Tuning a nanobody against the toxin RelE

A surface that mixes carboxylates with hydrocarbon poses a chemical problem: a binder must cover the oily side chains without stranding the charged ones away from water. The site studied here, on the addiction module toxin RelE from Pseudomonadota, spreads this mixture across helix, strands and loops.

The target sequence is: MKLIWTPEAEKDRLDVLDYIAVDDPAAALRMNRVFQLAAERAATFPMAARAGDVPGTRELIPHPHYRLVYQIKGEAVWILGIIHTARQWPPAGDGTS

The starting nanobody is: DVQLVESGGGVVQPGGSLRLSCVASGYTVRYNLTGWYRQAPGKEREKVAHIYPFGDTEYADSAKGRFTISRDESKNTVYLQMNSLRPEDTAAYYCRALLMSNYREYWGQGTLVTVSS

Computed backbone of the complex, before any changes:
Amino acid sequence: MKLIWTPEAEKDRLDVLDYIAVDDPAAALRMNRVFQLAAERAATFPMAARAGDVPGTRELIPHPHYRLVYQIKGEAVWILGIIHTARQWPPAGDGTS
Amino acid sequence: DVQLVESGGGVVQPGGSLRLSCVASGYTVRYNLTGWYRQAPGKEREKVAHIYPFGDTEYADSAKGRFTISRDESKNTVYLQMNSLRPEDTAAYYCRALLMSNYREYWGQGTLVTVSS
């Protein structure tokens, strides 16, 4: 399937890499590859990942610290965001988690 | 910075209609969750409707059949059309965003709807 990154997901990707690169530029490069390979895997096997916390989304965990959130729409896999794995759906009680 | 600005509240008679608007900035409504919540005096805030990434919708039981959530992606604006209003719909109505990019929530300041008998 086509692979599309939303502007917000691209910003997430860059923000994570910038955070890591402050202390370890080589680790940032490795993480960038991890995200790219995970996104490509989602485009190749779009139904393999578990259902995400938000209805209609799916989540991959390509690394212990990060989830990749995507949705299948039309002939594309849309990467919607990259979320730290410890962050839960907001606890505000909206009934969507 | 994410901002949500609600408008369209007011005073209306029972059976009337109002359309609420939530103008969003700092995120794209097409790719994120936006919703309407309400809080009547002395009550807990409750969900009214959600619009999900790419446009799927969900309604609270109290809203089904009377309220419609929609959006205009070119204006980055989310609407709540409220028909057949009843006195029990009287509340402050709040726009809420949940971003898929960080799972953070953002709230508007609210708009007041009064349905007087």

All structures and binding effects here are computed, not measured, and may be mistaken. Residues are numbered sequentially along each chain, with no antibody numbering scheme. Each mutant adds one mutation to the best design so far and is compared with it.

Tyr103Leu, in the binder's CDR3, is predicted to bind more weakly than the starting design. Tyrosine hydrogen-bonds to target Glu59 and lies against Ile83, Arg87 and Trp89, whereas leucine touches only target Asp53 and Ile83. This mixed patch probably suits a broad ring with a polar tip, so tyrosine stays.

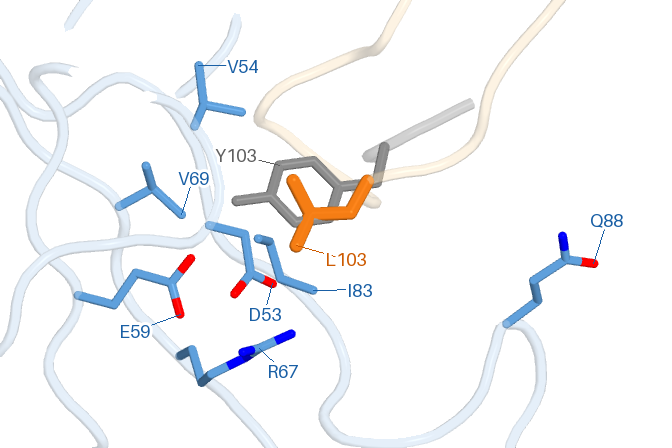
Tyr103Leu near target Asp53, Glu59 and Ile83, with the old side chain gray, the new one orange and target residues blue. Each close-up shows one of several predicted models, with close polar atoms joined by dashes; the text counts only contacts that most of the models share.

Carrying Glu105Asp, also in CDR3, the binder forms a much stronger predicted interaction. Glutamate only grazes target Pro90 and Ala92, and the shorter aspartate has no lasting contact, so the benefit seems indirect. Binder Asn32 and Ser101 gain hydrogen bonds to target Glu8 and Asp12, respectively. Meanwhile, binder Arg96 gives up its salt bridge to target Asp94, Leu98 leaves target Trp89, and Asn102 loses a backbone hydrogen bond to target Arg87. The loop may settle better toward the acidic helix. Asp105 is carried forward.

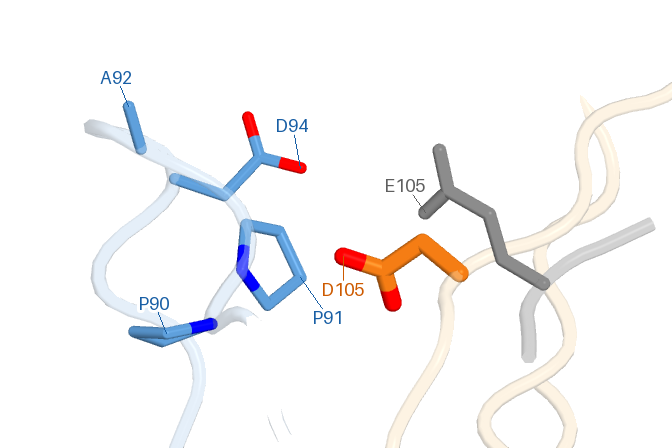
Glu105Asp with target Pro90, Pro91, Ala92 and Asp94.

Ser101Tyr, in CDR3, comes with a predicted loss of affinity. Serine's hydrogen bond to target Asp12 gives way to contacts with Asp12, Asp15 and Val16 and a backbone hydrogen bond to Ile82. However, the binder repositions, separating its Met100 from target Val54 and its Tyr103 from target Asp53 and Glu59. The ring seems to find room at its neighbors' expense, and serine stays.

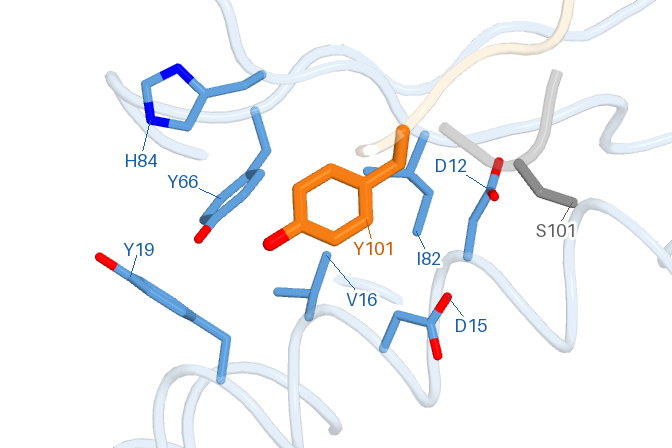
Ser101Tyr near target Asp12, Asp15, Val16 and Ile82, with the old binder laid onto the new pose.

Taken on its own, Thr28Ile in CDR1 is predicted to favor binding. Threonine hydrogen-bonds to target Glu8 through both backbone and side chain. Isoleucine keeps the backbone bond and rests against target Pro7 and Glu8. Even glutamate has a hydrocarbon stem, and covering it may be worth more than a hydroxyl bond that water can replace. Ile28 joins the best design so far.

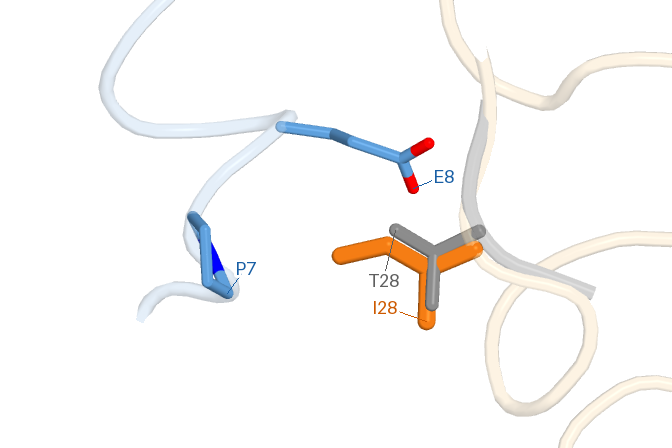
Thr28Ile beside target Pro7 and Glu8.

In the Leu33Tyr mutant, altered in CDR1, modelled recognition of the target is far poorer. Leucine just brushes target Val54, while tyrosine reaches Trp89 and the binder sits differently. Binder Tyr31 loses target Leu80, the Ser101 bond to target Asp12 breaks, and binder Arg104 approaches the similarly positive target Arg87. The ring may be too bulky for this arrangement, and leucine stays.

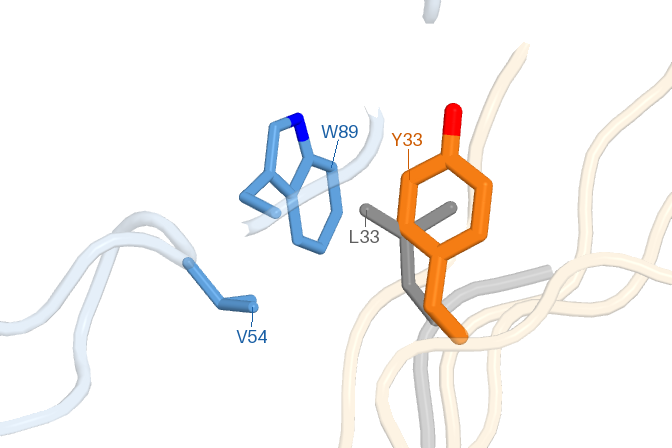
Leu33Tyr with target Val54 and Trp89.

In the presence of Ser101Asn, predicted binding is diminished. Asparagine still hydrogen-bonds to target Asp12 and lies against it too, while binder Met100 gains target Val69. These contacts do not explain the decline, but they suggest that a hydrogen bond alone is not enough here. Serine is retained.

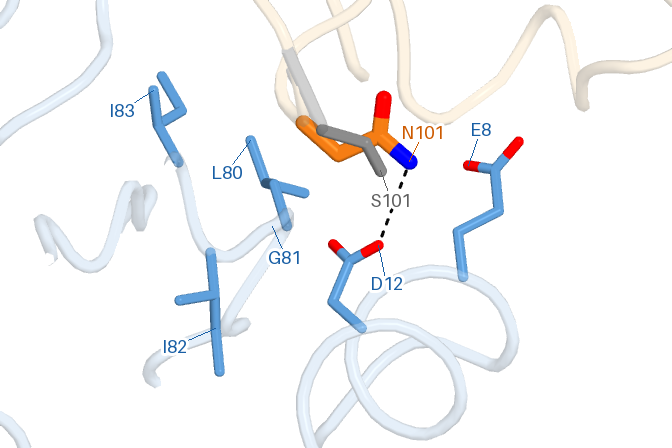
Ser101Asn among target Glu8, Asp12 and Ile82.

Phe54Ala, in CDR2, is computed to be much weaker than the best design so far. Phenylalanine spreads over target Gln71, Lys73, Trp78 and Leu80 on the strands, and with alanine the binder cannot be placed reliably. A methyl group cannot cover that surface, so the ring is probably an anchor. It is kept.

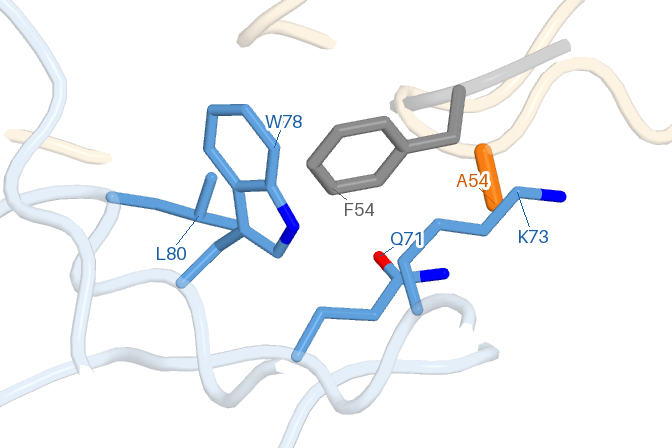
Phe54Ala laid onto the earlier design's pose, with target Gln71, Lys73, Trp78 and Leu80.

With Tyr52Val in CDR2, the binder's modelled hold on the target weakens. Tyrosine covers both Val54 and Pro55 in a target loop, while valine reaches only Val54. Aromatic faces pair well with proline rings, so lost coverage is the likely cost. Tyrosine remains.

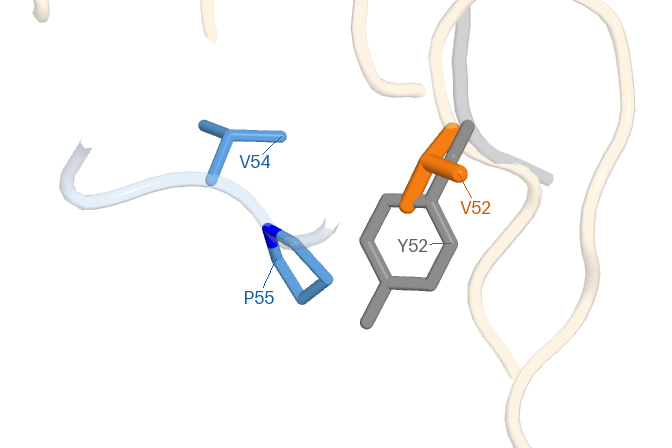
Tyr52Val beside target Val54 and Pro55.

Leu98Ile, in CDR3, signals a large loss of predicted affinity. Leucine only skims target Val54, whereas isoleucine meets Trp89 and Pro91. Binder Leu33 and Tyr103 also pick up target Trp89, but Ser101 loses its bond to target Asp12 and Tyr103 leaves target Asp53. Branching closer to the backbone may reshape the loop, and leucine is kept.

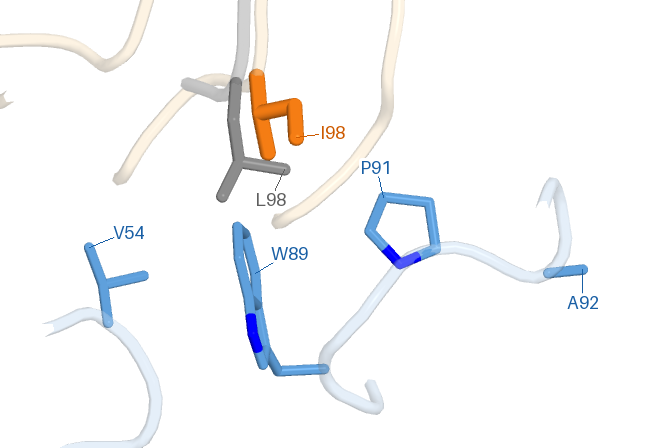
Leu98Ile with target Val54, Trp89 and Pro91.

By itself, Ser101Arg is expected to disfavor binding strongly. Arginine lies against target Asp12, but it loses serine's hydrogen bond and forms no salt bridge in its place. Opposite charges need suitable geometry to pair, and this side chain may simply be too long. Serine stays.

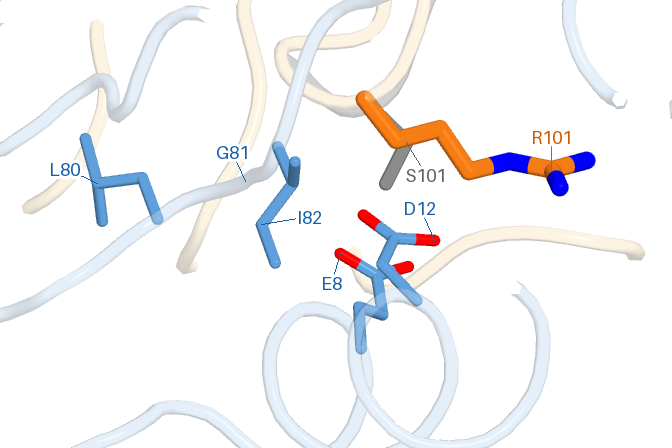
Ser101Arg among target Glu8, Asp12 and Ile82.

The Met100Leu mutant, changed in CDR3, is predicted to recognize the target far less well. Both side chains touch target Val54 and Leu80, but with leucine the neighboring binder Ser101 loses its bond to target Asp12. Methionine's flexible, unbranched chain may fill this hydrophobic spot without displacing the loop, and it is retained.

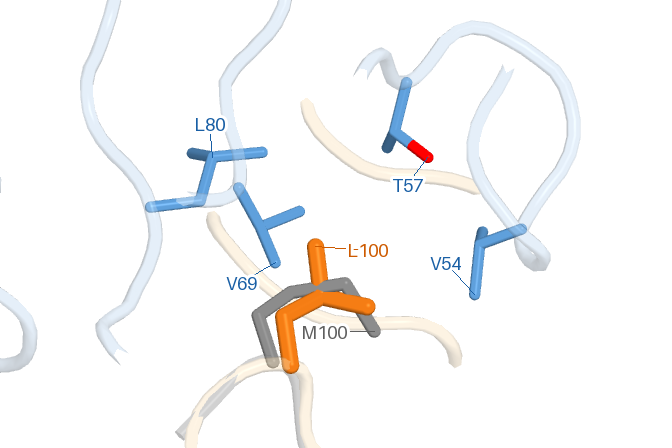
Met100Leu with target Val54, Val69 and Leu80.

With Ser101Thr present, computed binding declines. Threonine touches target Glu8 and Asp12 but lacks serine's hydrogen bond despite having a hydroxyl, and binder Ile28 slips off target Pro7. Tyrosine, asparagine, arginine and threonine are all larger than serine and all fare worse, which suggests limited room. Serine again remains.

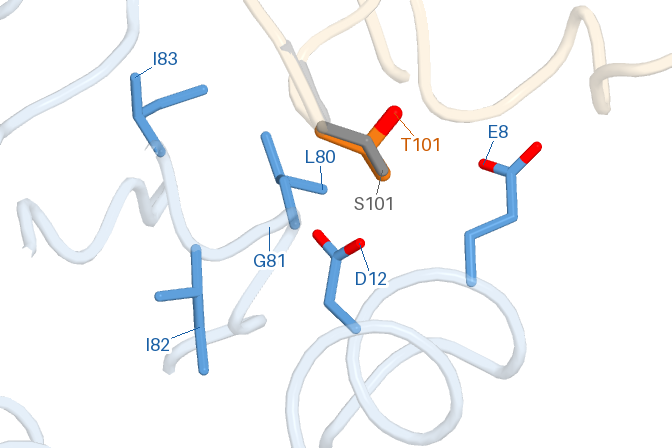
Ser101Thr among target Glu8, Asp12 and Ile82.

Tyr52Trp is far weaker in prediction than the best design so far. Tyrosine rests on target Val54 and Pro55, but the tryptophan mutant yields no trustworthy complex, so its contacts are unknown. Together with the valine result, this suggests a fit that tolerates neither a much smaller side chain nor a bulkier one. Tyrosine stays.

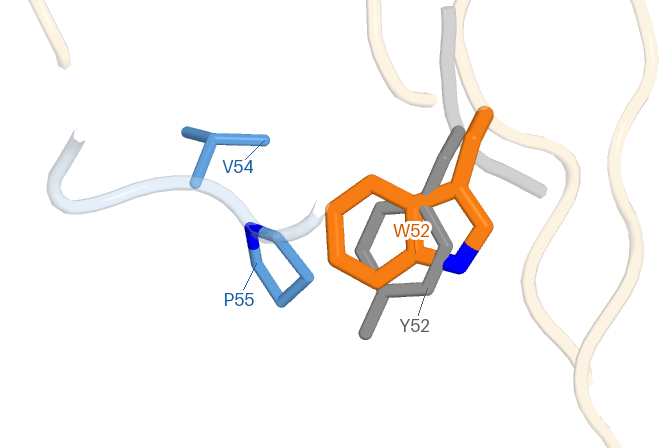
Tyr52Trp beside target Val54 and Pro55.

Carrying Asp105Leu, the binder makes a weaker modelled interaction. Aspartate has no persistent partner, and leucine only grazes target Trp89 and Asp94. Binder Leu98 and Tyr103 move onto target Trp89, but Tyr31 leaves target Leu80, and binder Arg104 nears target Arg87, where repulsion is likely. Aspartate outperforms both glutamate and leucine, perhaps by influencing how the loop sits, and is kept.

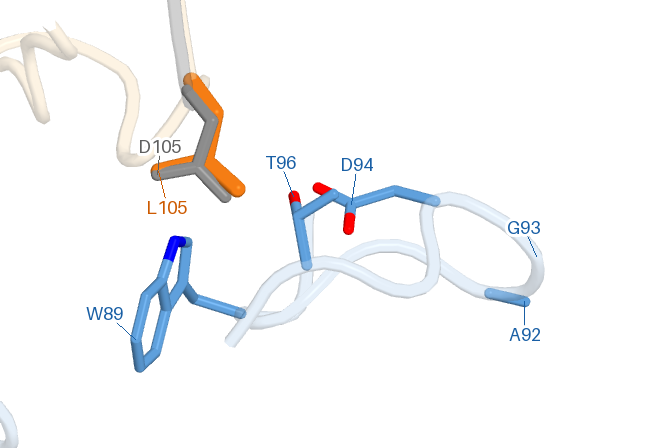
Asp105Leu with target Trp89, Ala92 and Asp94.

Tyr31Lys, in CDR1, points to a severe drop in predicted affinity. Tyrosine covers target Thr6, Trp78 and Leu80, while the lysine mutant has no dependable binding orientation. A flexible, charged chain is probably a poor replacement for a ring on this largely nonpolar patch, even with target Glu8 nearby. Tyrosine is retained.

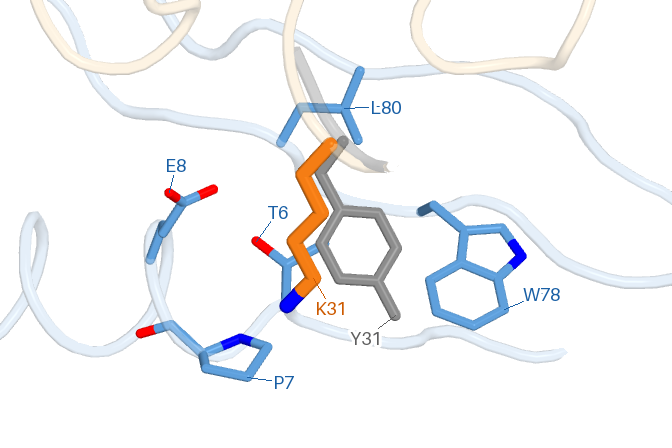
Tyr31Lys laid onto the earlier design's pose, with target Thr6, Glu8, Trp78 and Leu80.

On its own, Asn102Phe in CDR3 is computed to favor binding. Asparagine makes only glancing contact with target Ile83. Phenylalanine settles against Asp12, Val16, Ile82, Ile83 and Trp89, and its backbone hydrogen-bonds to that of Ile82. Binder Tyr103 gains target Arg87, though Ile28 loses target Pro7. Tyrosine at position 101 reached some of the same surface, but a ring at 102 seems to fill it while sparing the bonds to target Asp12 and Glu59. Phe102 is carried forward.

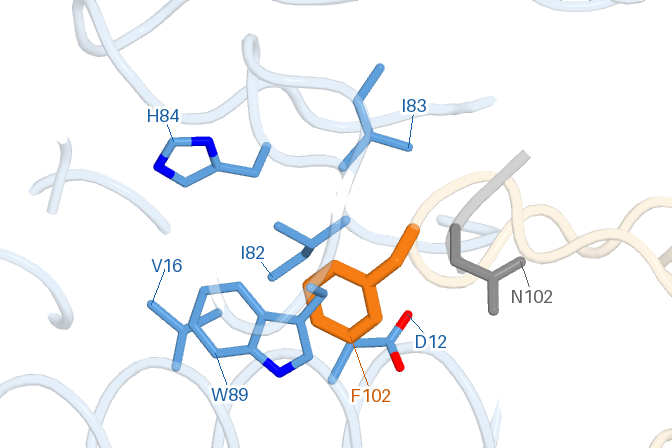
Asn102Phe among target Asp12, Val16, Ile82, Ile83 and Trp89.

When Leu33Tyr is added to the design containing Phe102, predicted recognition is far poorer. Leucine's light touch on target Val54 disappears, tyrosine finds no stable partner, and binder Tyr103 loses target Arg87. These small changes hardly explain so large a drop, though failure in both settings is consistent with a ring that fits poorly here. Leucine stays.

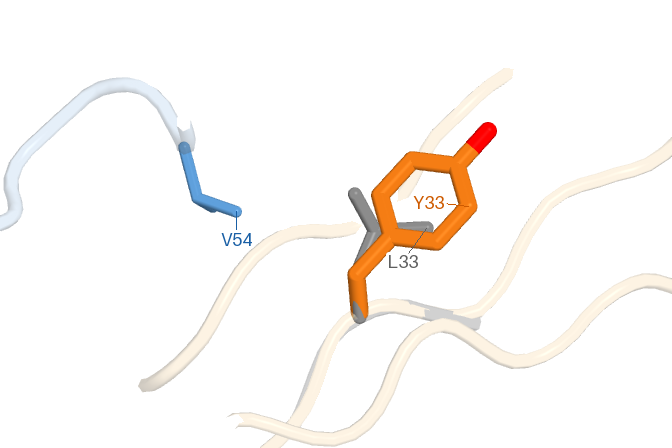
Leu33Tyr with target Val54.

The best design overall combines Thr28Ile, Asn102Phe and Glu105Asp. It is predicted to bind far better than the starting nanobody, and its interface is modelled with confidence.

Its sequence is: DVQLVESGGGVVQPGGSLRLSCVASGYIVRYNLTGWYRQAPGKEREKVAHIYPFGDTEYADSAKGRFTISRDESKNTVYLQMNSLRPEDTAAYYCRALLMSFYRDYWGQGTLVTVSS

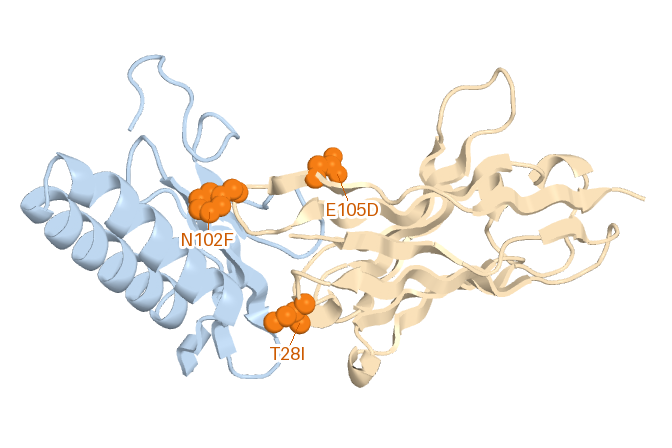
The final complex, with the target pale blue, the binder pale orange and the side chains that differ from the start as orange spheres.

Against RelE, the predictions favor aromatic rings over the nonpolar surfaces. Binder Tyr31 and Phe54 cover target Trp78 and Leu80, Tyr52 covers target Val54 and Pro55, and Phe102 lies between target Val16 and Ile83. Flexible Met100 suits target Val54, Val69 and Leu80. The target's acids call for well-placed hydrogen bonds: to Glu8 from Asn32 and the backbone of hydrophobic Ile28, to Asp12 from a small Ser101, and to Glu59 from Tyr103.

At the binder's margins, the predictions favor leucine at 33 and 98 and aspartate at 105, although these hardly meet the target. They disfavor replacing the contact rings with non-aromatic side chains, enlarging 33, 52 or 101, branching 100, and placing positive charge at 31 or 101. Extra contact, as with target Trp89, appears worthwhile only when the rest of the interface stays in place.